Researcher: This site poses the problem of holding a surface made mostly of loops, where prolines, glycines and exposed phenylalanines lie among charged side chains. The target is a phosphatidylethanolamine-binding protein from Mesorhizobium, and the minibinder has 94 residues.

Target sequence: MMFASPAFDNDAVVPRRYTCGGEDVSPPFKWQGAPEGTKSFALTCHDPDAPSGTFFHWAIFDIPSSQLQLAERLPRTETFADGTKQAVNDFGRIGYAGPCPPKGHGIHHYHFRLFALDVDHLDLDKADCRQVQVALQAHILAFTEIVGCFQR

Starting binder: MEKIDLSDKKEYKKFKKKVYKILKKKFGIDVKNYKKLPPKGYEEDGKLLYPVIPPIEVKYKGKTVEVFLFEDVDDDTYILIIDDGKKVKSLKIK

Backbone model:
């Protein structure tokens, strides 16, 4: 399964536009080659380098299996017209919150993970990112990731 | 308080010990038996508050107390938040 961002390469710096230093909007993504039996996708972003513990910046899930991309600048809404949903991130907002490590904290690694799932819905409402991560575990057919780097 | 390199393990441990001493000295909270909580940031009036230690839940004198330490990402100040379910206390650590 191939997963990429048109905006940055794996292990590259996340463009400032997608961080708290810029517009703080979600990056674009596209993927292909999901396994047979894929009924939905989920995408998460987490920072394992945060001093308080792994910090979840984004979880978007129930993405229809017919959707193979996400545009940049997704609205910060809980539910989309196509049934796609977004969780509350660890800043307490629905949707994406960009890299925002404290100044002088060094380079943080932001793991954008795409999951191909064997269910069409996770049956979650008003979920946080950890609830999404727990719910998707039993349904993973495949996952892949790209890592963005950022420091302030 | 001087800015601390939180990526340095030795400085981070010293910082946590200082925070726990403040909790005991100023608030009477002894951090011995606690539950780690998931990281939680906060946004208020356009300011982003970033958690710099794991938030904890401490049972103290029959009450459940949640303790957070935030850094204001824009001005490098630390804010200690103590929530006992009825009142929220805050202390700037500079």
């Amino acid at each position: 399964m191939m997963f990429a961002s048109p905006a940055f390469d794996n292990d590259a710096v996340v463009p400032r536009r997608y961080t708290c230093g810029g517009e703080d909007v979600s990056p674009p993504f596209k993927w292909q080659g999901a396994p047979e039996g894929t009924k939905s996708f989920a995408l998460t972003c987490h920072d394992p380098d945060a001093p308080s513990g792994t910090f979840f910046h984004w979880a978007i899930f129930d993405i229809p299996s017919s959707q193979l991309q996400l545009a940049e600048r997704l609205p910060r809404t809980e539910t989309f017209a196509d049934g796609t949903k977004q969780a509350v991130n660890d800043f307490g907002r629905i949707g994406y919150a960009g890299p925002c490590p404290p100044k002088g904290h060094g380079i943080h690694h932001y793991h954008f993970r795409l999951f191909a799932l064997d269910v069409d819905h996770l049956d979650l409402d008003k979920a946080d990112c950890r609830q999404v991560q727990v719910a998707l575990q039993a349904h993973i057919l495949a996952f892949t990731e790209i890592v963005g780097c950022f420091q302030r | 308080m001087e800015k601390i390199d939180l990526s340095d393990k030795k400085e981070y441990k010293k910082f946590k010990k200082k925070v726990y001493k403040i909790l005991k000295k100023k608030f009477g909270i002894d951090v011995k038996n606690y539950k780690k909580l998931p990281p939680k940031g906060y946004e208020e009036d356009g300011k982003l508050l970033y958690p710099v230690i794991p938030p904890i839940e401490v049972k103290y004198k029959g009450k459940t107390v949640e303790v957070f330490l935030f850094e204001d990402v824009d001005d490098d100040t630390y804010i200690l938040i103590i929530d006992d379910g009825k009142k929220v206390k805050s202390l700037k650590i500079k």

Modeller: All structures and binding effects here are computed rather than measured, and may be mistaken. Each variant is built on the best design so far, the incumbent, and compared with it.

Researcher: Would the Tyr12His+Pro39Lys variant be expected to lose grip on the target?

Modeller: Yes, its predicted grip loosens, and no reliable pose emerges. In the starting binder, helix residue Tyr12 rests against target Pro51 and hydrogen-bonds to its backbone, while loop residue Pro39 lies against target Ser52, Gly53 and Phe55. Histidine may not reach as far, and lysine trades a compact ring for a flexible, charged chain. Either could be responsible.

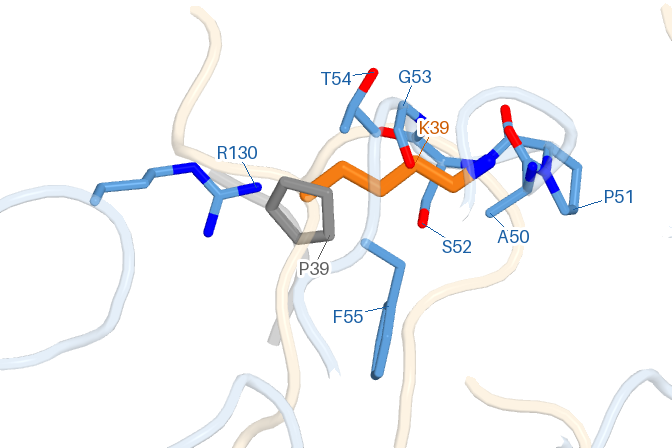
Pro39Lys, laid onto the incumbent's pose near target Ser52, Gly53 and Phe55, with the old side chain gray, the new one orange and target residues blue. Each close-up shows one of several predicted models, with close polar atoms joined by dashes; the text goes by what most predictions agree on, which may be fewer bonds.

Researcher: How would Leu48Phe change the binder's modelled engagement with the target?

Modeller: It strengthens predicted engagement. Leu48, in the binder's second strand, touches target Cys100; phenylalanine keeps that contact and also reaches target Cys20 and Phe91. The broader ring probably covers this nonpolar patch more fully. This variant becomes the incumbent.

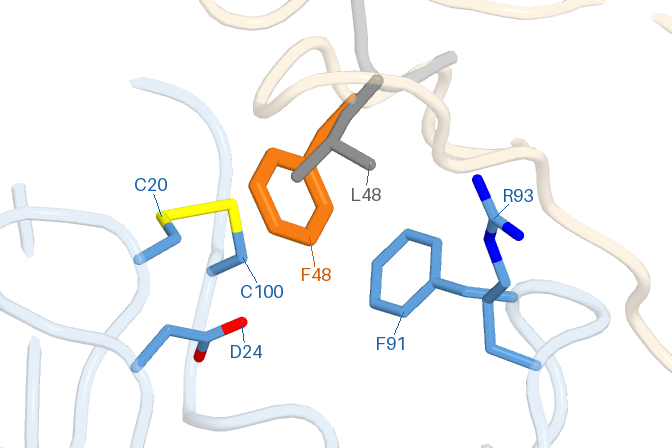
Leu48Phe beside target Cys20, Phe91 and Cys100.

Researcher: Say whether Lys40Arg+Tyr50Val hurts or helps predicted binding.

Modeller: It helps in the model, and both substitutions carry forward. Binder loop position 40 only grazes target Asp90, and as arginine also brushes Phe55. In the second strand, Val50 keeps tyrosine's contacts with target Phe91 and Pro102, gives up Pro51 and His105, and adds Cys100.

Elsewhere, binder Phe48 reaches target Asp24, and binder Glu71 gains a hydrogen bond to the target's Lys103 backbone and a salt bridge with Arg152, though binder Pro38, Pro51 and Val73 lose contacts. The smaller valine may let the binder settle differently, but its effect cannot be separated from arginine's.

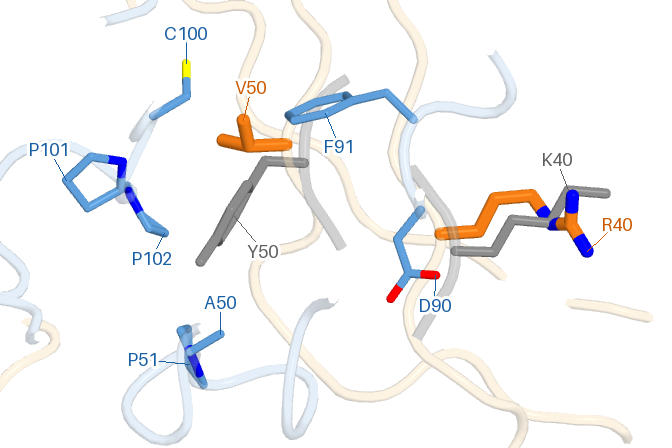
Tyr50Val+Lys40Arg with target Asp90, Phe91, Cys100 and Pro102.

Researcher: Determine whether predicted binding rises after Glu71Gln+Asp76Glu.

Modeller: Yes, it is predicted to rise, making this the incumbent. In the binder's fourth strand, neutral Gln71 loses the salt bridge to target Arg152, keeps the hydrogen bond to the Lys103 backbone, and nestles against Pro102 and Lys103. In the fifth strand, Asp76 pairs with target Lys103 and Arg152, whereas Glu76 merely leans on Lys103. Glutamine's packing may compensate for the lost charge pairs, but the contacts do not fully explain the gain.

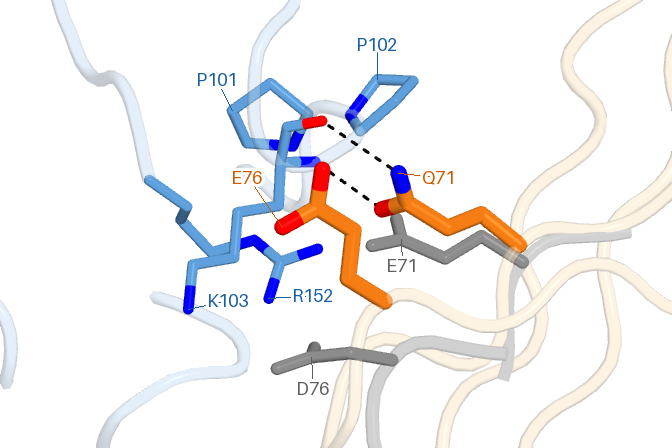
Glu71Gln+Asp76Glu near target Pro102, Lys103 and Arg152.

Researcher: Is Leu6Tyr+Pro54Gly a predicted gain-of-affinity pair?

Modeller: No, it sharply reduces computed affinity. Both positions are in binder loops. Tyr6 retains leucine's contact with target His105 and adds target Pro51, while Gly54 replaces proline's packing on target Ser52 with a backbone hydrogen bond. Binder Val52 also reaches target Pro51, but binder Tyr12 loses its hold there, and binder Ser7 leaves target His105. The new tyrosine may displace Tyr12, or glycine may slacken its loop.

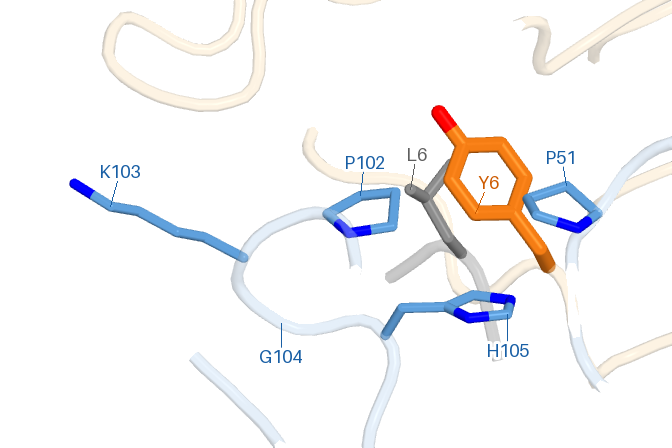
Leu6Tyr beside target Pro51 and His105.

Researcher: How would Glu44Asp change the modelled interaction?

Modeller: It likely wouldn't change it, and the incumbent stays. Glu44, in the binder's first strand, has no lasting target contact, and aspartate only skims target Arg93. Shortening a peripheral side chain while keeping its charge seems to matter little.

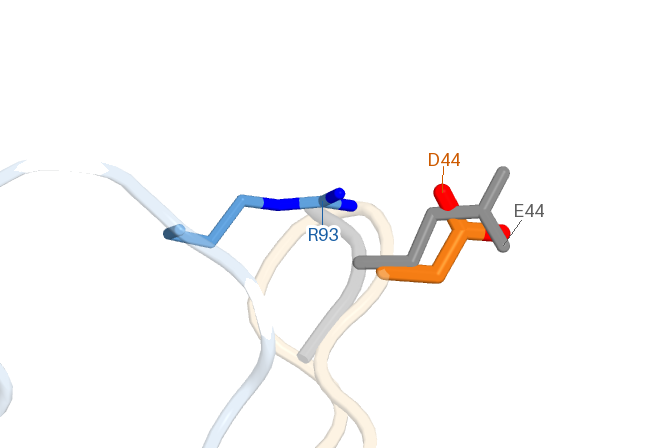
Glu44Asp near target Arg93.

Researcher: Would Tyr60His+Glu76Asp be expected to lose grip?

Modeller: No, its predicted grip tightens, and it becomes the incumbent. Position 60, in the binder's third strand, makes no persistent target contact with either side chain. Returning to Asp76 keeps the packing on target Lys103 and restores salt bridges with Lys103 and Arg152, and binder Gln71 gains a hydrogen bond to Arg152. The shorter acid plausibly places its charge better, although an indirect contribution from His60 remains possible.

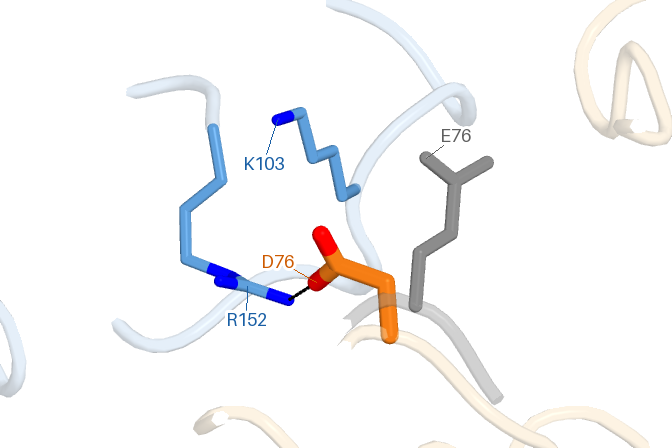
Glu76Asp with target Lys103 and Arg152.

Researcher: What would Phe48Ile+Gln71Tyr do to modelled engagement?

Modeller: It greatly weakens predicted engagement, leaving no dependable pose. The incumbent's Phe48 spans target Cys20, Asp24, Phe91 and Cys100, which isoleucine probably cannot cover. Its Gln71 hydrogen-bonds to target Arg152 and the Lys103 backbone, an arrangement that bulky tyrosine may not reproduce. The loss cannot be assigned to either alone.

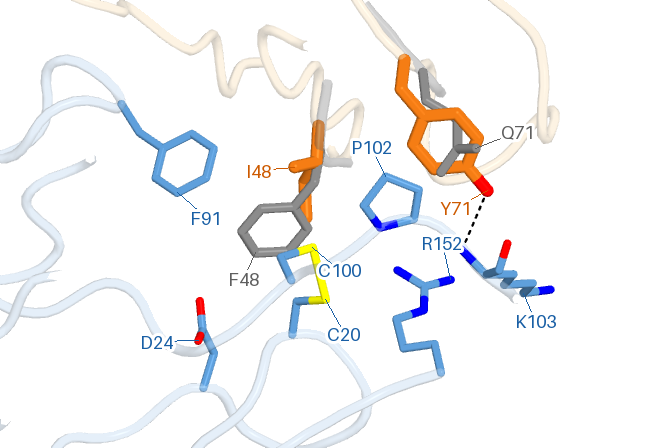
Phe48Ile+Gln71Tyr with target Cys20, Phe91, Cys100, Lys103 and Arg152.

Researcher: Does Pro54Leu hurt or help predicted binding?

Modeller: It hurts in the model. Binder Pro54 sits against target Ser52, whereas leucine makes only glancing contact with Ser52 and target Pro51. Binder Tyr12 also loses its hydrogen bond to target Pro51, and binder Val52 leaves target Pro102. Since one substitution disturbs these other contacts, proline's constrained backbone probably helps position the loop.

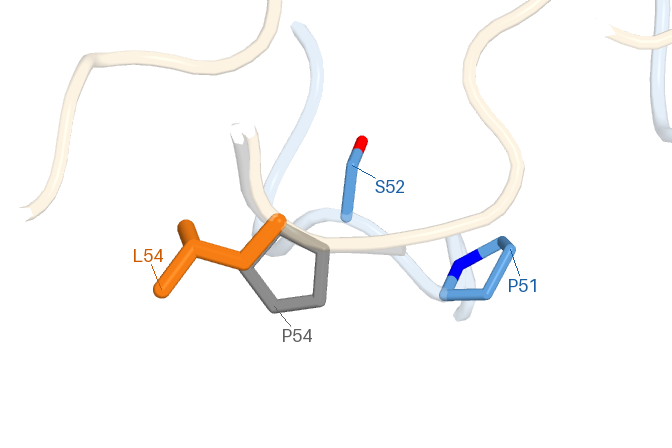
Pro54Leu beside target Pro51 and Ser52.

Researcher: Does computed binding rise after Pro51Leu+Pro54Lys?

Modeller: No, it falls steeply in the prediction, and the binder has no convincing placement. Binder Pro51, in the second strand, normally packs against target Ser52 and Phe55, with binder Pro54 also against Ser52. Replacing both rings with longer side chains probably sacrifices a close fit along with backbone rigidity.

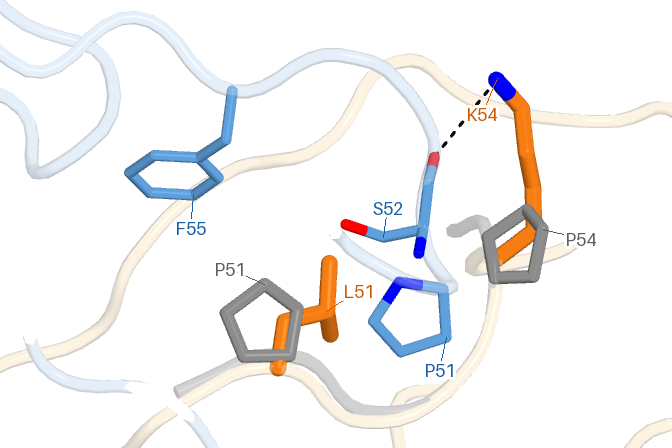
Pro51Leu+Pro54Lys near target Pro51, Ser52 and Phe55.

Researcher: Is Pro54Glu+Val73Phe expected to gain affinity?

Modeller: No, predicted affinity drops a long way. Binder loop residue Val73 touches target Arg152; phenylalanine adds Cys20, Gly21, Cys100 and a backbone hydrogen bond with Arg152. Binder Leu6 also gains a backbone hydrogen bond with target His105. However, Glu54 scarcely reaches target Ser52, binder Val50 and Val52 lose target Phe91 and Pro102 respectively, and binder Asp76 loses its bridge to Arg152. The new contacts may come at the expense of the overall fit, and losing Pro54 could account for much of that.

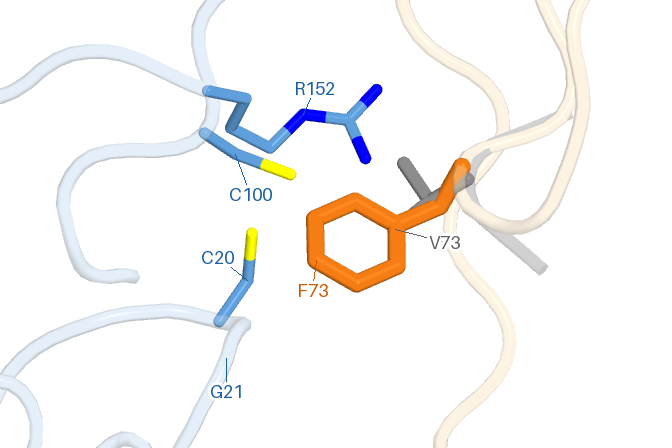
Val73Phe beside target Cys20, Gly21, Cys100 and Arg152.

Researcher: How would Val73Glu+Asp76Glu alter the modelled interaction?

Modeller: It is predicted to weaken it. Glu73 exchanges valine's packing for a salt bridge with target Arg152 and a backbone hydrogen bond with Lys103, but Glu76 keeps none of aspartate's contacts with those residues. Binder Glu43 and Val50 both leave target Phe91, and Val50 also leaves Cys100. Relocating the charge pair seems not to repay the lost packing.

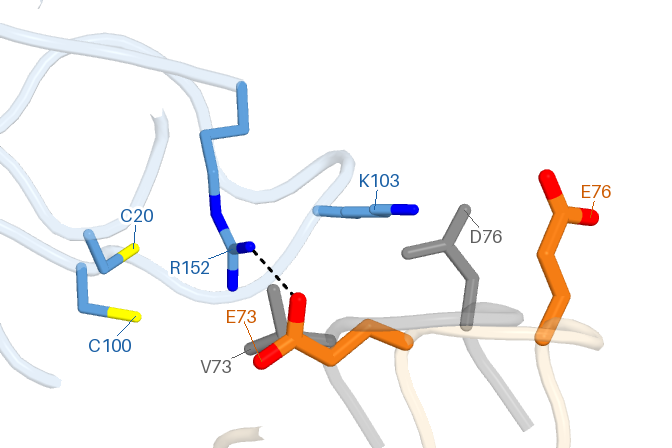
Val73Glu+Asp76Glu near target Cys100, Lys103 and Arg152.

Researcher: If Pro38Glu+Gly41Asp were made, would its predicted grip loosen?

Modeller: Yes, predicted grip loosens severely, with no trustworthy pose. In the incumbent's loop, Pro38 only brushes target Arg130, while Gly41 forms a backbone-to-backbone hydrogen bond with target Asp90. Aspartate could obstruct that close approach and bring like charges together, though removing the proline might also reshape the loop.

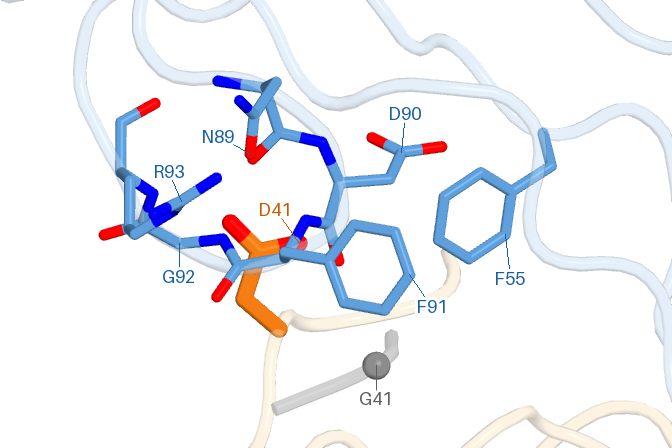
Gly41Asp, laid onto the incumbent's pose near target Asp90, Phe91 and Arg93.

Researcher: How would Leu6Arg+Pro38Ile affect modelled engagement?

Modeller: It weakens predicted engagement greatly, and the binder's position becomes uncertain. Binder Leu6 lies against target His105, so arginine puts a positive charge at a packing contact near target Lys103. Pro38 has little contact with target Arg130 to lose, so any cost of isoleucine there is more likely to involve loop shape. Neither is tested alone.

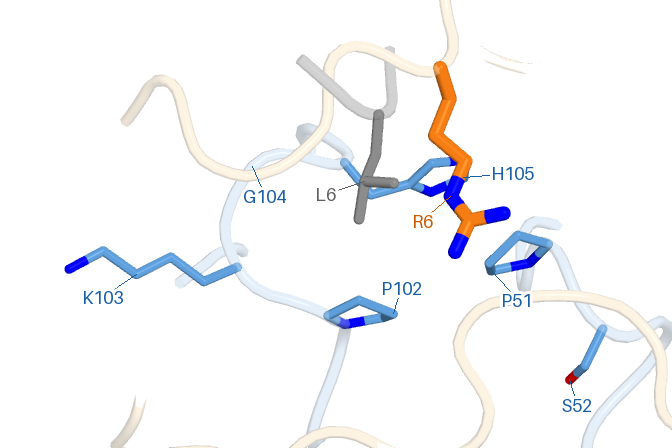
Leu6Arg, laid onto the incumbent's pose near target Lys103 and His105.

Researcher: Say whether Arg40Asn+Glu43Gln hurts or helps computed binding.

Modeller: It hurts badly in the prediction. Asn40, like arginine, just grazes target Phe55 and Asp90. In the binder's first strand, Gln43 keeps glutamate's packing on target Phe91 but replaces the salt bridge to Arg93 with a backbone hydrogen bond, and also hydrogen-bonds to target Asp24. Losing the charge pair is a plausible cause, although the positive charge near Asp90 disappears too.

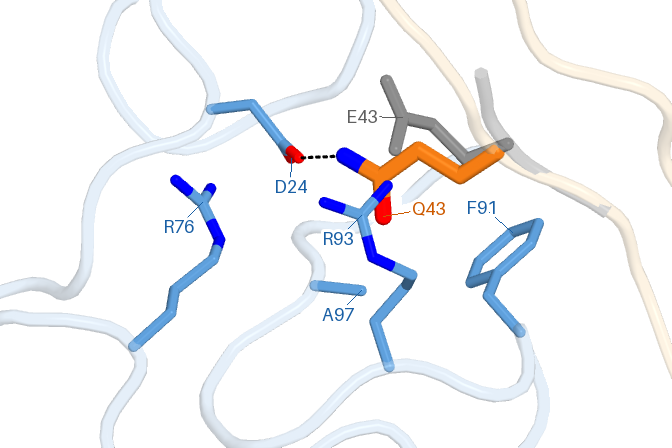
Glu43Gln with target Asp24, Phe91 and Arg93.

Researcher: Determine whether predicted binding rises after Pro51Lys.

Modeller: No, it is predicted to fall sharply, with no credible pose. This substitution alone removes the binder ring that fits against target Ser52 and Phe55. A long, charged side chain probably suits that close contact poorly, and the backbone loses proline's restraint. The result also suggests that replacing binder Pro51 contributes to the loss with Pro51Leu+Pro54Lys.

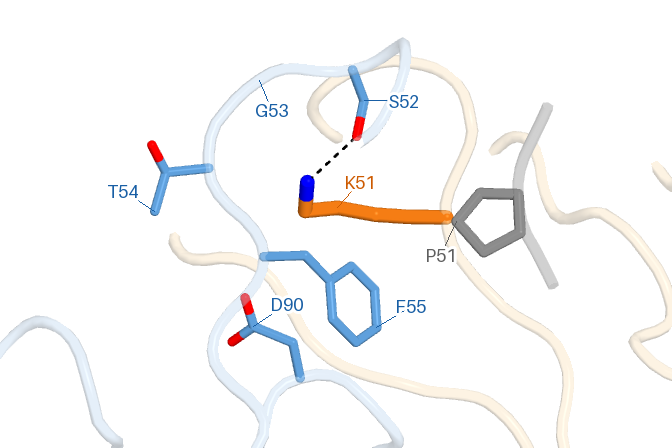
Pro51Lys, laid onto the incumbent's pose near target Ser52 and Phe55.

Researcher: Is Arg40Met+Val50Ala a gain-of-affinity pair in the model?

Modeller: No, modelled affinity is much lower, and no pose is well supported. Binder Val50 fits among target Phe91, Cys100 and Pro102, where alanine probably leaves a gap. Methionine removes Arg40's charge from the vicinity of target Asp90, which could matter despite the faint contact. Their shares are unresolved.

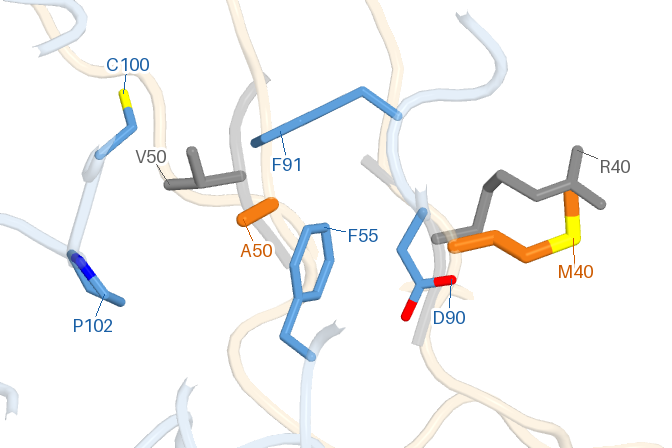
Val50Ala+Arg40Met, laid onto the incumbent's pose near target Asp90, Phe91, Cys100 and Pro102.

Researcher: Which design comes out best overall?

Modeller: The incumbent carrying Lys40Arg+Leu48Phe+Tyr50Val+Tyr60His+Glu71Gln, with position 76 back to aspartate. It is predicted to bind far better than the start, with a confidently modelled interface.

Final binder: MEKIDLSDKKEYKKFKKKVYKILKKKFGIDVKNYKKLPPRGYEEDGKFLVPVIPPIEVKHKGKTVEVFLFQDVDDDTYILIIDDGKKVKSLKIK

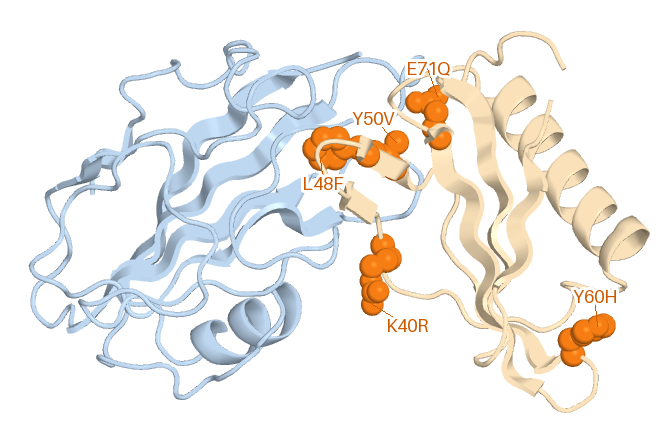
The final complex, with the target pale blue, the binder pale orange and side chains that differ from the start as orange spheres.

Researcher: What does this target want from a binder?

Modeller: The predictions favor well-fitted nonpolar side chains over target Cys20, Phe91, Cys100 and Pro102: an aromatic ring at binder position 48 and, on less direct evidence, valine at 50. Against the target's Pro51 to Phe55 stretch, they favor binder prolines at 51 and 54, each supported by a single substitution.

Paired substitutions give more tentative support to binder Pro39 and Tyr12 along that same stretch, Leu6 against target His105, and Gly41 for the backbone approach to target Asp90, with a positive side chain at 40. Among polar contacts, they favor binder Glu43 opposite target Arg93, and neutral Gln71 with the short acid Asp76 facing target Lys103 and Arg152.

The predictions argue against replacing the interface prolines, shrinking the side chains of the best design's nonpolar patch, putting charge into close packing contacts, and adding new contacts at the cost of established ones.